The starting design is a nanobody that sits against a mostly helical face of its target, a protein of the phosphotransferase system HPr family.

Target sequence: MPLERLVTVTNPLGLHARPSARLVTVVNQFKSRVLLRRADDPNFVDAGSILSVMFLAAARGTPLVIRVEGEDEAAAMAAVVALFSEGQESSHVF

Starting nanobody: QVQLQESGGGLVQAGGSLRLSCAASGHTLSKYNIGWFRQAPGKEREFVGAILVIVDFASYADSVKDRFTISRDNAKNTVYLEMNNLKPEDTAVYYCAAIDPYQPGISLEDKYQYWGQGTQVTVSS

Predicted complex (target, then binder):
Amino acid sequence: MPLERLVTVTNPLGLHARPSARLVTVVNQFKSRVLLRRADDPNFVDAGSILSVMFLAAARGTPLVIRVEGEDEAAAMAAVVALFSEGQESSHVF
Amino acid sequence: QVQLQESGGGLVQAGGSLRLSCAASGHTLSKYNIGWFRQAPGKEREFVGAILVIVDFASYADSVKDRFTISRDNAKNTVYLEMNNLKPEDTAVYYCAAIDPYQPGISLEDKYQYWGQGTQVTVSS
Repeated sequence: MPLERLVTVTNPLGLHARPSARLVTVVNQFKSRVLLRRADDPNFVDAGSILSVMFLAAARGTPLVIRVEGEDEAAAMAAVVALFSEGQESSHVF
Repeated sequence: QVQLQESGGGLVQAGGSLRLSCAASGHTLSKYNIGWFRQAPGKEREFVGAILVIVDFASYADSVKDRFTISRDNAKNTVYLEMNNLKPEDTAVYYCAAIDPYQPGISLEDKYQYWGQGTQVTVSS
């Protein structure tokens, strides 16, 4: 069964290009499929695609549901959740 | 160019612990995702685990999860692999490797750009 977790967008400008690129970069480290949706929208988008993530238009405070399925699903979920737990963007951009 | 050197390998009895170090000279490891791989005699090299830069997170292969821990000490420019409850099956040459944090595939050895020379870990029964 896929893993699901609820997170909240904490970045003041929302999930704009820079935090979306960080998310996509982290997601693409793993083999698992990572999907993302707004909590009020049943439709998931591909969290491995920058255009799909930005399409969510998630502002600060927006609750999001993460769904992960694959051989490394626990690690992928933990990494994505850790990214949202950092809040403001770090001083290093990678 | 990043030059990596592993250290800390040796002989240990089953159930024991060992800590490996991955150090770089002249370059900062904090710019790279650092992966650990191992190769037992007659087997293909396999992913052990990695520590990411973009997020403070370490990922592990299922075979070593809950027994191995990867950590980063930026002040010493060193990444550690702490191995606990070692088993004879953990016997291998252990390598650290560095990859650009924007490259996909943290567990894919052919994506890693820089490699250490390896350090032997032998676990006796």

Residues are numbered sequentially along each chain, not by an antibody scheme. All structures and outcomes here are computed predictions, plausible but untested by experiment.

In the binder's CDR2, Ile54 rests on target Arg22, Thr25 and Val26, Val55 on Val26, Ala82 and Leu83, and Phe57 on Phe30, Ala75, Ala78 and Ala79. The binder's CDR3 runs past target Asn28 and Gln29, hydrogen-bonding to them through its backbone. Each candidate is made from and compared with the working design, the best so far.

## Position 108

Does L108D cost any binding? No, it is predicted to gain some, and it becomes the working design. Leu108 in CDR3 only grazes target Lys31. Aspartate makes no steady contact in this model, and binder Ile54 loses touch with target Val26. The contacts do not explain the gain, though a negative charge near Lys31 may help.

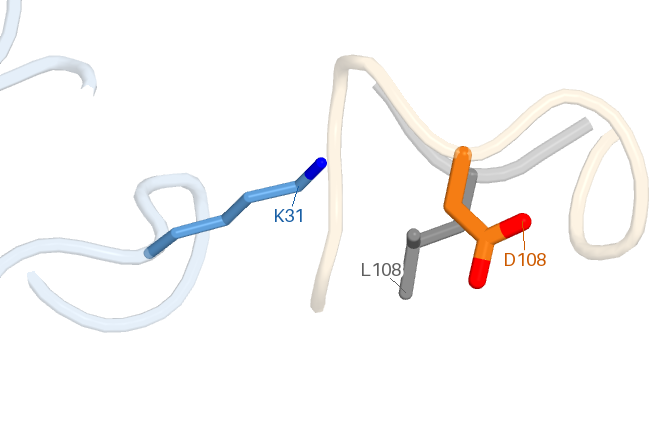
L108D beside target Lys31, with the old side chain gray, the new one orange and the target's residues blue. In every panel, a dashed line is a polar contact in that particular model; the text counts only contacts that most of the models share.

## Positions 57 and 101

What does F57P+P101G mean for binding? Predicted binding is greatly reduced, and the candidate is dropped. Phe57 covers target Phe30 and the nearby alanines, while Pro101's backbone bonds to target Gln29. The variant cannot be placed reliably. Losing the aromatic ring or altering either loop's flexibility could be responsible.

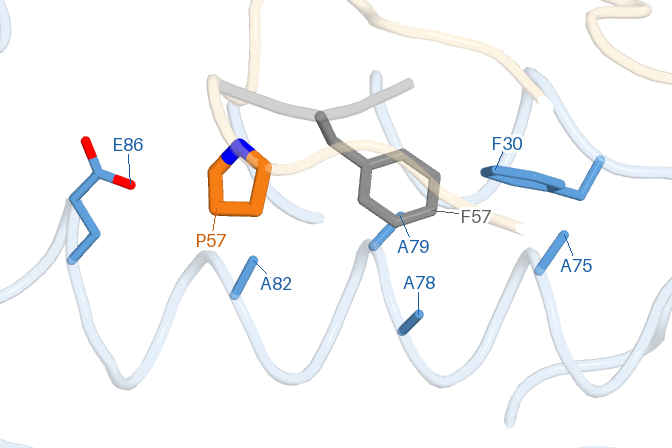
F57P with target Phe30, Ala75, Ala78 and Ala79.

## Position 57

How does F57Y compare with the working design? It is predicted to underperform, so Phe57 stays. Tyrosine keeps the same packing and adds a hydrogen bond to the backbone of target Ala75. That bond may not repay the cost of taking a hydroxyl out of water and into a nonpolar patch.

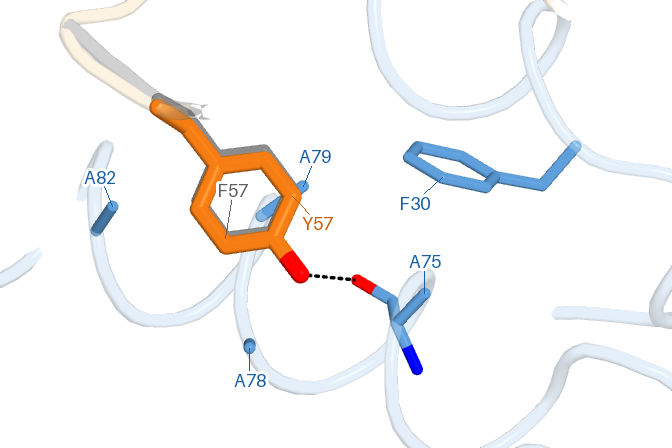
F57Y with target Phe30, Ala75, Ala78 and Ala79.

## Positions 57 and 105

Would F57Y+G105H hurt the binder's grip? Yes, modelled binding weakens sharply, and neither change is kept. Tyr57 again bonds to target Ala75 but now leaves Phe30. His105 keeps glycine's backbone bond to target Asn28, adds one to Gln29 and leans on Lys31, while binder Ile54 loses target Thr25. The loss exceeds that of F57Y alone, suggesting that histidine unsettles the fit in this pairing.

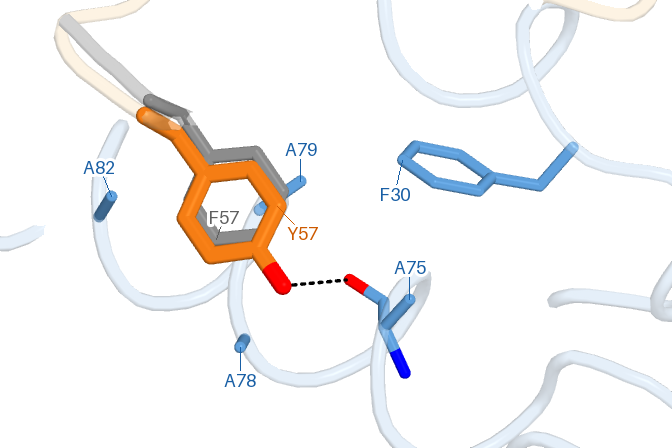
F57Y in this candidate, with target Phe30, Ala75, Ala78 and Ala79.

## Position 99

Does I99K tend to improve or spoil binding? It is predicted to improve it, and joins the working design. Ile99 in CDR3 has no lasting contact, whereas the longer, amine-tipped lysine hydrogen-bonds to target Gln29. Binder Ile106 also settles onto target Phe30. Both additions plausibly contribute.

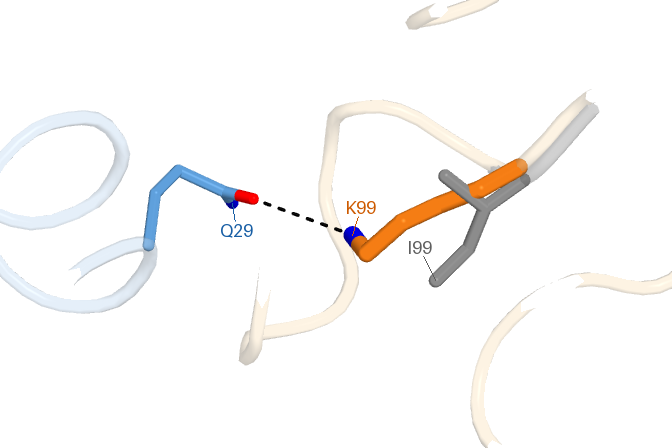
I99K with target Gln29.

## Positions 54 and 105

Does I54L+G105Y gain or lose affinity? It gains predicted affinity, and both changes carry forward. Leu54 keeps the backbone bond to target Arg22 but rests on Thr25, where the working design's model has isoleucine against Arg22 and Val26. Tyr105 keeps the backbone bond to target Asn28 and lays its ring on Phe30 and Lys31. Covering surface that glycine leaves bare may help, but neither change can be credited alone.

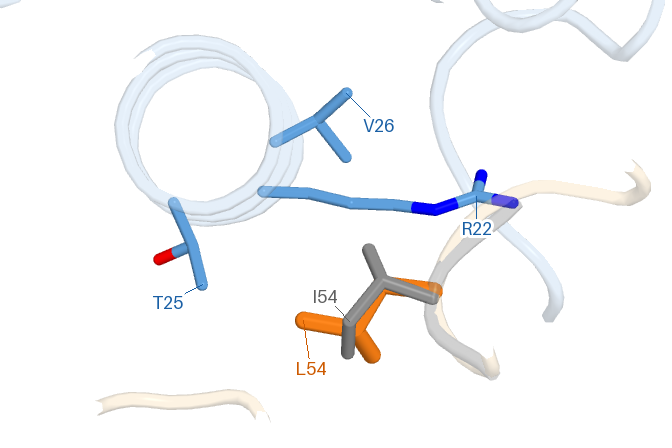
I54L with target Arg22, Thr25 and Val26.

## Positions 31 and 102

Is there a cost to K31N+Y102R? No, predicted binding holds about level, and the working design stands. The binder's own Lys31, in CDR1, has no stable contact, and asparagine there only brushes target Phe94. Arg102 trades tyrosine's contact with target Thr25 for one with Phe94, perhaps an even exchange.

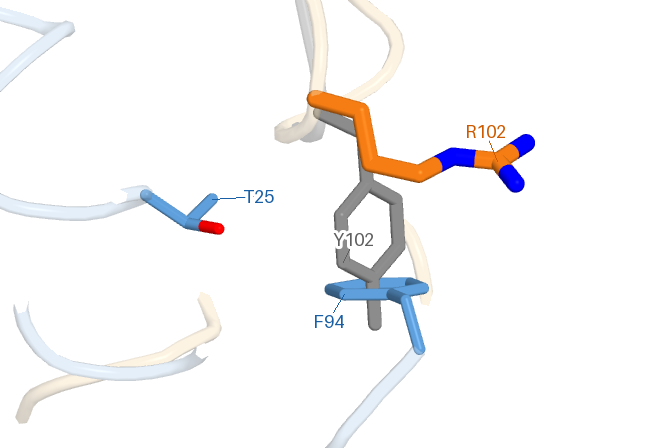
Y102R with target Thr25 and Phe94.

## Position 111

What is the consequence of K111N? Computed binding is essentially unaltered, and the change is not adopted. Neither residue engages the target from this CDR3 position. Binder Pro104 loses its contact with target Asn28, apparently at little cost.

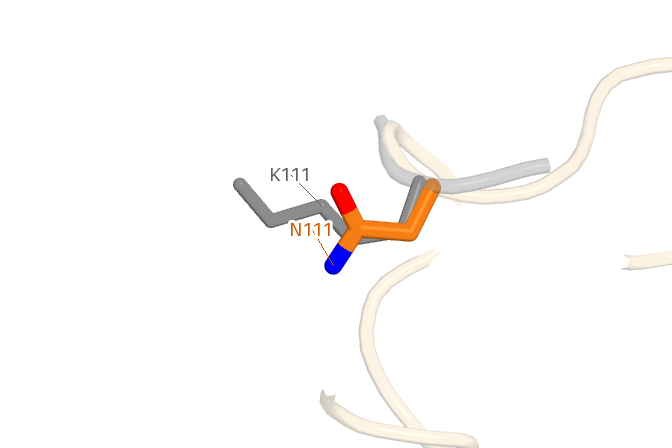
K111N, with no target residue close enough to draw.

## Positions 52 and 57

How does L52P+F57M measure up? It is predicted to fall far below the working design, and is discarded. Leu52 and Phe57 both press on target Phe30, and the variant has no dependable placement. Proline may distort CDR2, and methionine lacks a flat ring, but their effects cannot be separated.

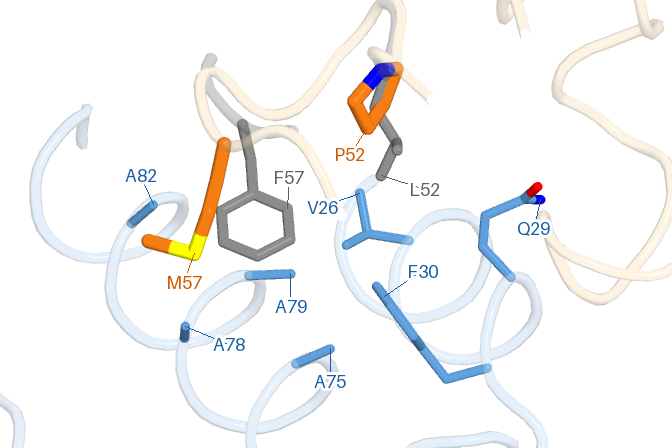
L52P+F57M laid onto the earlier design's pose, with target Val26, Gln29, Phe30 and nearby alanines.

## Positions 57 and 105

Would F57V+Y105K loosen the grip? Yes, binding is expected to weaken, so both rings stay. Val57 reaches target Ala78 and Ala79 but no longer Phe30 or Ala75. Lys105 retains the backbone bond to target Asn28 without tyrosine's packing on Phe30 and Lys31. Binder Leu54 and Val55 pick up target Val26 and Ala79 respectively, while binder Asp56 loses its backbone bond to Glu86. Uncovering Phe30 is a likely cause.

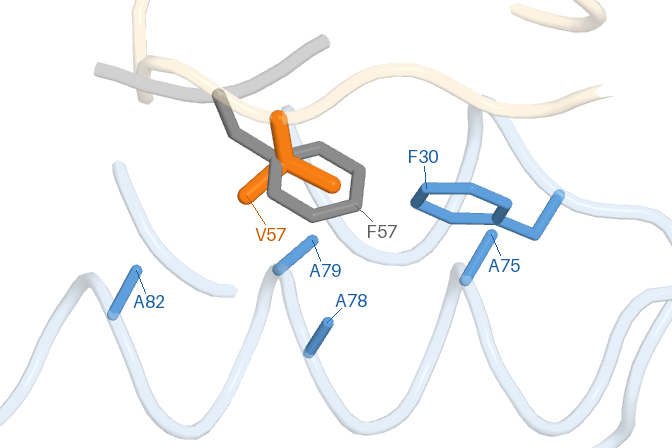
F57V with target Phe30, Ala75, Ala78 and Ala79.

## Positions 104 and 107

Is P104T+S107D likely to help or spoil binding? The prediction is that it spoils it, and the pair is set aside. Asp107 forms a salt bridge with target Lys31, which serine only skims. Thr104, however, hardly reaches target Asn28 and Gln29, whereas proline sits against Asn28. Losing proline's fit and rigidity may outweigh the new charge pair, though either change could be at fault.

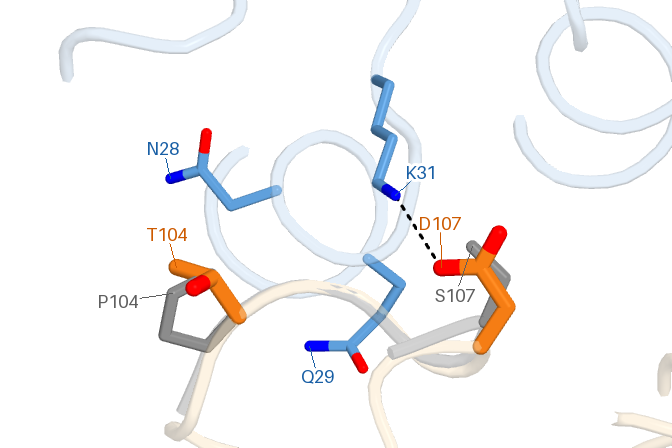
P104T+S107D with target Asn28, Gln29 and Lys31.

## Position 110

Does affinity rise or fall with D110E? Neither: predicted affinity is about the same, and Asp110 remains. The change lengthens a CDR3 side chain without altering its charge, and neither version holds on to the target.

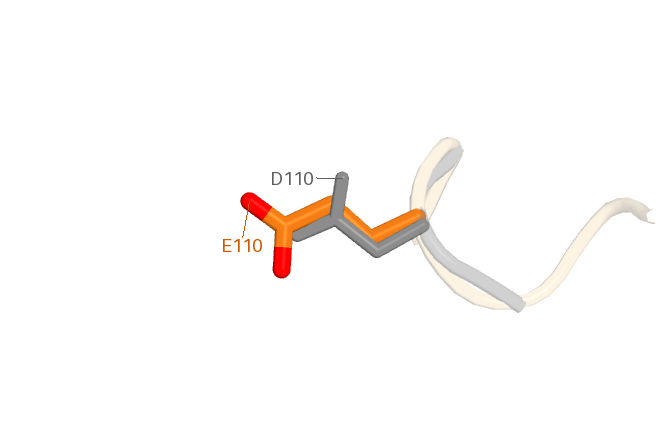
D110E, with no target residue near enough to show.

## Position 105

Does Y105K by itself cost anything? Yes, predicted binding drops, and Tyr105 is retained. Lysine preserves the bond to target Asn28 and adds one to the backbone of Phe30, but gives up the packing on Phe30 and Lys31. The ring's broad surface seems worth more than that bond, and a positive charge near target Lys31 may also hurt.

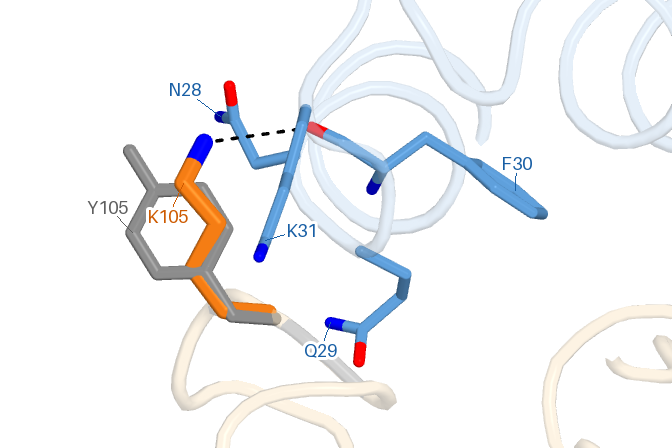
Y105K with target Asn28, Gln29, Phe30 and Lys31.

## Positions 54 and 106

What happens to binding with L54Y+I106S? It is predicted to fall steeply, and the candidate is rejected. Leu54 lies on target Thr25 and bonds to Arg22, while Ile106 covers target Gln29 and Phe30. The variant's position is too uncertain to give new contacts. Tyrosine might crowd the helix, or small, polar serine might leave Phe30 exposed.

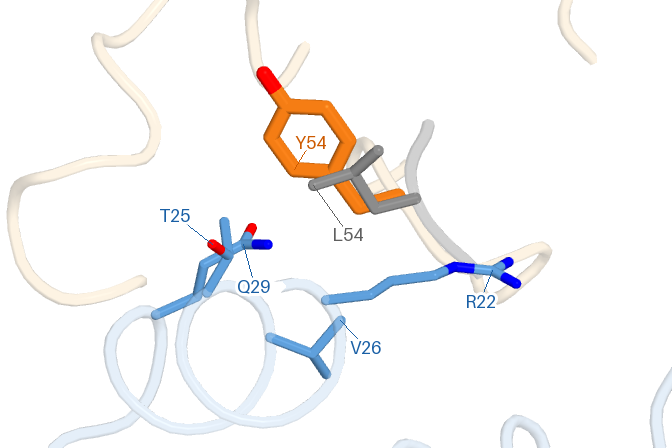
L54Y with target Arg22, Thr25, Val26 and Gln29.

## Position 53

How does V53T fare against the working design? It is predicted to roughly match it, so Val53 stays. Although its CDR2 neighbours touch the target, neither valine nor the similarly shaped threonine does so consistently, which may be why the hydroxyl is tolerated.

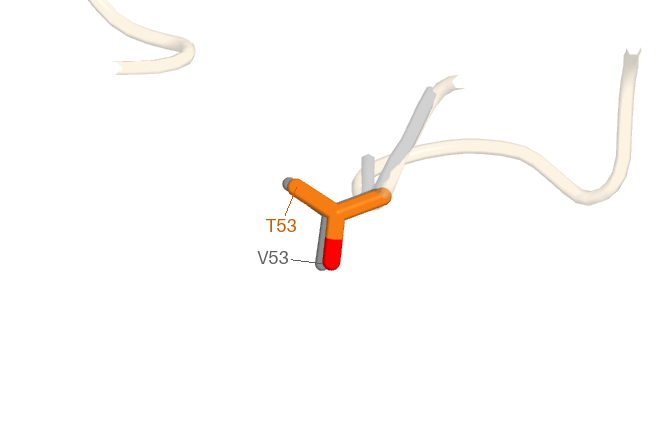
V53T, with no target residue close enough to draw.

## Position 102

Would Y102N weaken the binder's hold? No, modelled binding stays steady, and the working design is unchanged. Asparagine only glances off target Thr25, where tyrosine rests, and binder Pro104 slips from target Asn28. Together with the arginine candidate, this suggests that the ring at 102 contributes little.

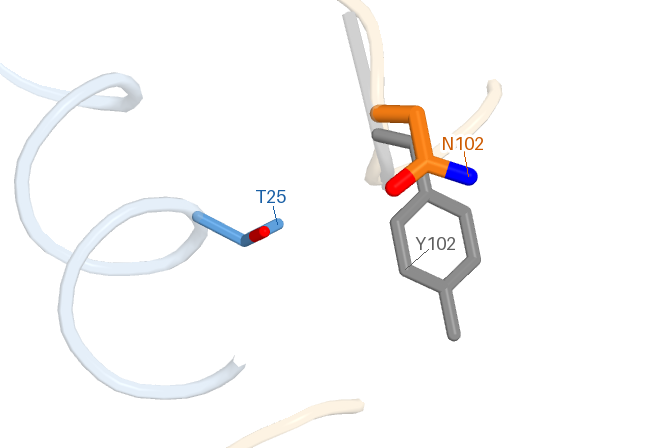
Y102N with target Thr25.

## Position 99

Does K99Y tend to improve or impair binding? It is predicted to impair it severely, so Lys99 stays. Tyrosine scarcely meets target Gln29, and lysine's hydrogen bond disappears. Binder Tyr105 gains a backbone bond to Gln29, but Phe57 loses target Phe30 and Pro104 loses target Asn28. The bulky ring may shift the wider interface.

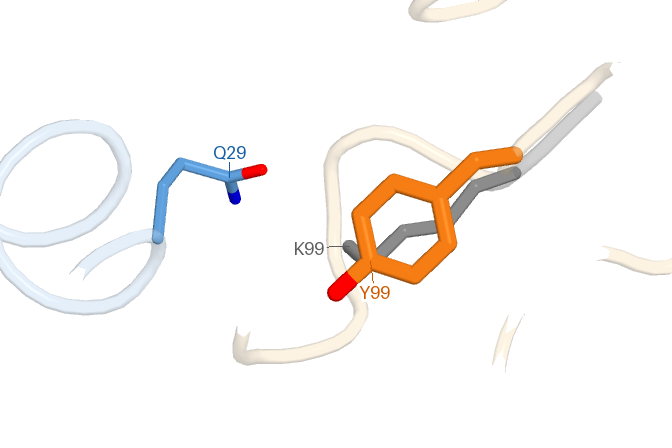
K99Y with target Gln29.

## Positions 52 and 106

Is affinity gained or lost with L52D+I106T? A large loss is predicted, and neither change is taken. Leu52 and Ile106 both contact target Phe30, with Ile106 also on Gln29. No trustworthy arrangement emerges for the variant, but a charge and a hydroxyl are probably poor replacements for hydrocarbon beside that ring.

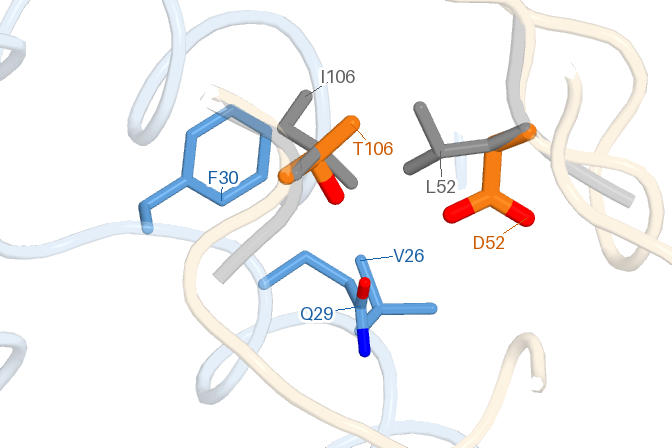
L52D+I106T laid onto the earlier design's pose, with target Val26, Gln29 and Phe30.

## What this target wants

The best design is I54L+I99K+G105Y+L108D, predicted to bind far better than the start.

Final nanobody: QVQLQESGGGLVQAGGSLRLSCAASGHTLSKYNIGWFRQAPGKEREFVGAILVLVDFASYADSVKDRFTISRDNAKNTVYLEMNNLKPEDTAVYYCAAKDPYQPYISDEDKYQYWGQGTQVTVSS

Its interface is confidently modelled, and here binder Asp108 forms a salt bridge with target Lys31, while binder Asn33 hydrogen-bonds to target Gln29.

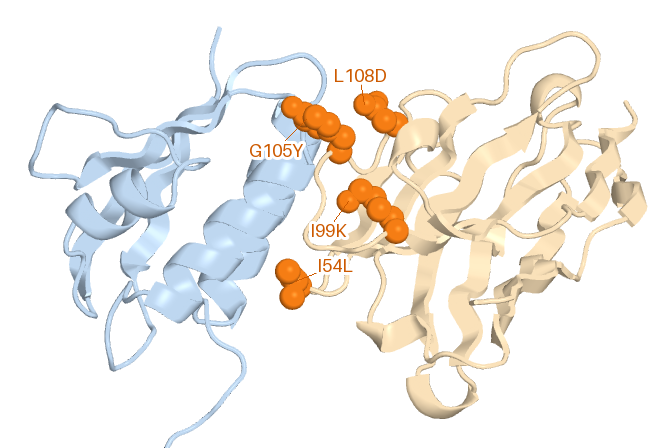
The final complex, with the target pale blue, the binder pale orange and the changed side chains as orange spheres.

The predictions favor nonpolar cover for target Phe30: aliphatic side chains at binder positions 52 and 106, tyrosine at 105, and phenylalanine at 57, which also spans the alanine patch. Binder Leu54 and Val55 extend this packing along the helices. For polar partners, the models favor lysine at 99 for target Gln29, aspartate at 108 near target Lys31, and a CDR3 backbone that bonds to target Asn28 and Gln29.

Binder positions 31, 53, 102, 110 and 111 appear tolerant of the changes tried. The predictions argue against tyrosine at 57 or 99 and lysine at 105. On the weaker evidence of paired changes, they also argue against proline in CDR2, polar residues at 52 and 106, and replacing Pro104. An added hydrogen bond or salt bridge is no assurance of better predicted binding, especially when packing is lost along the way.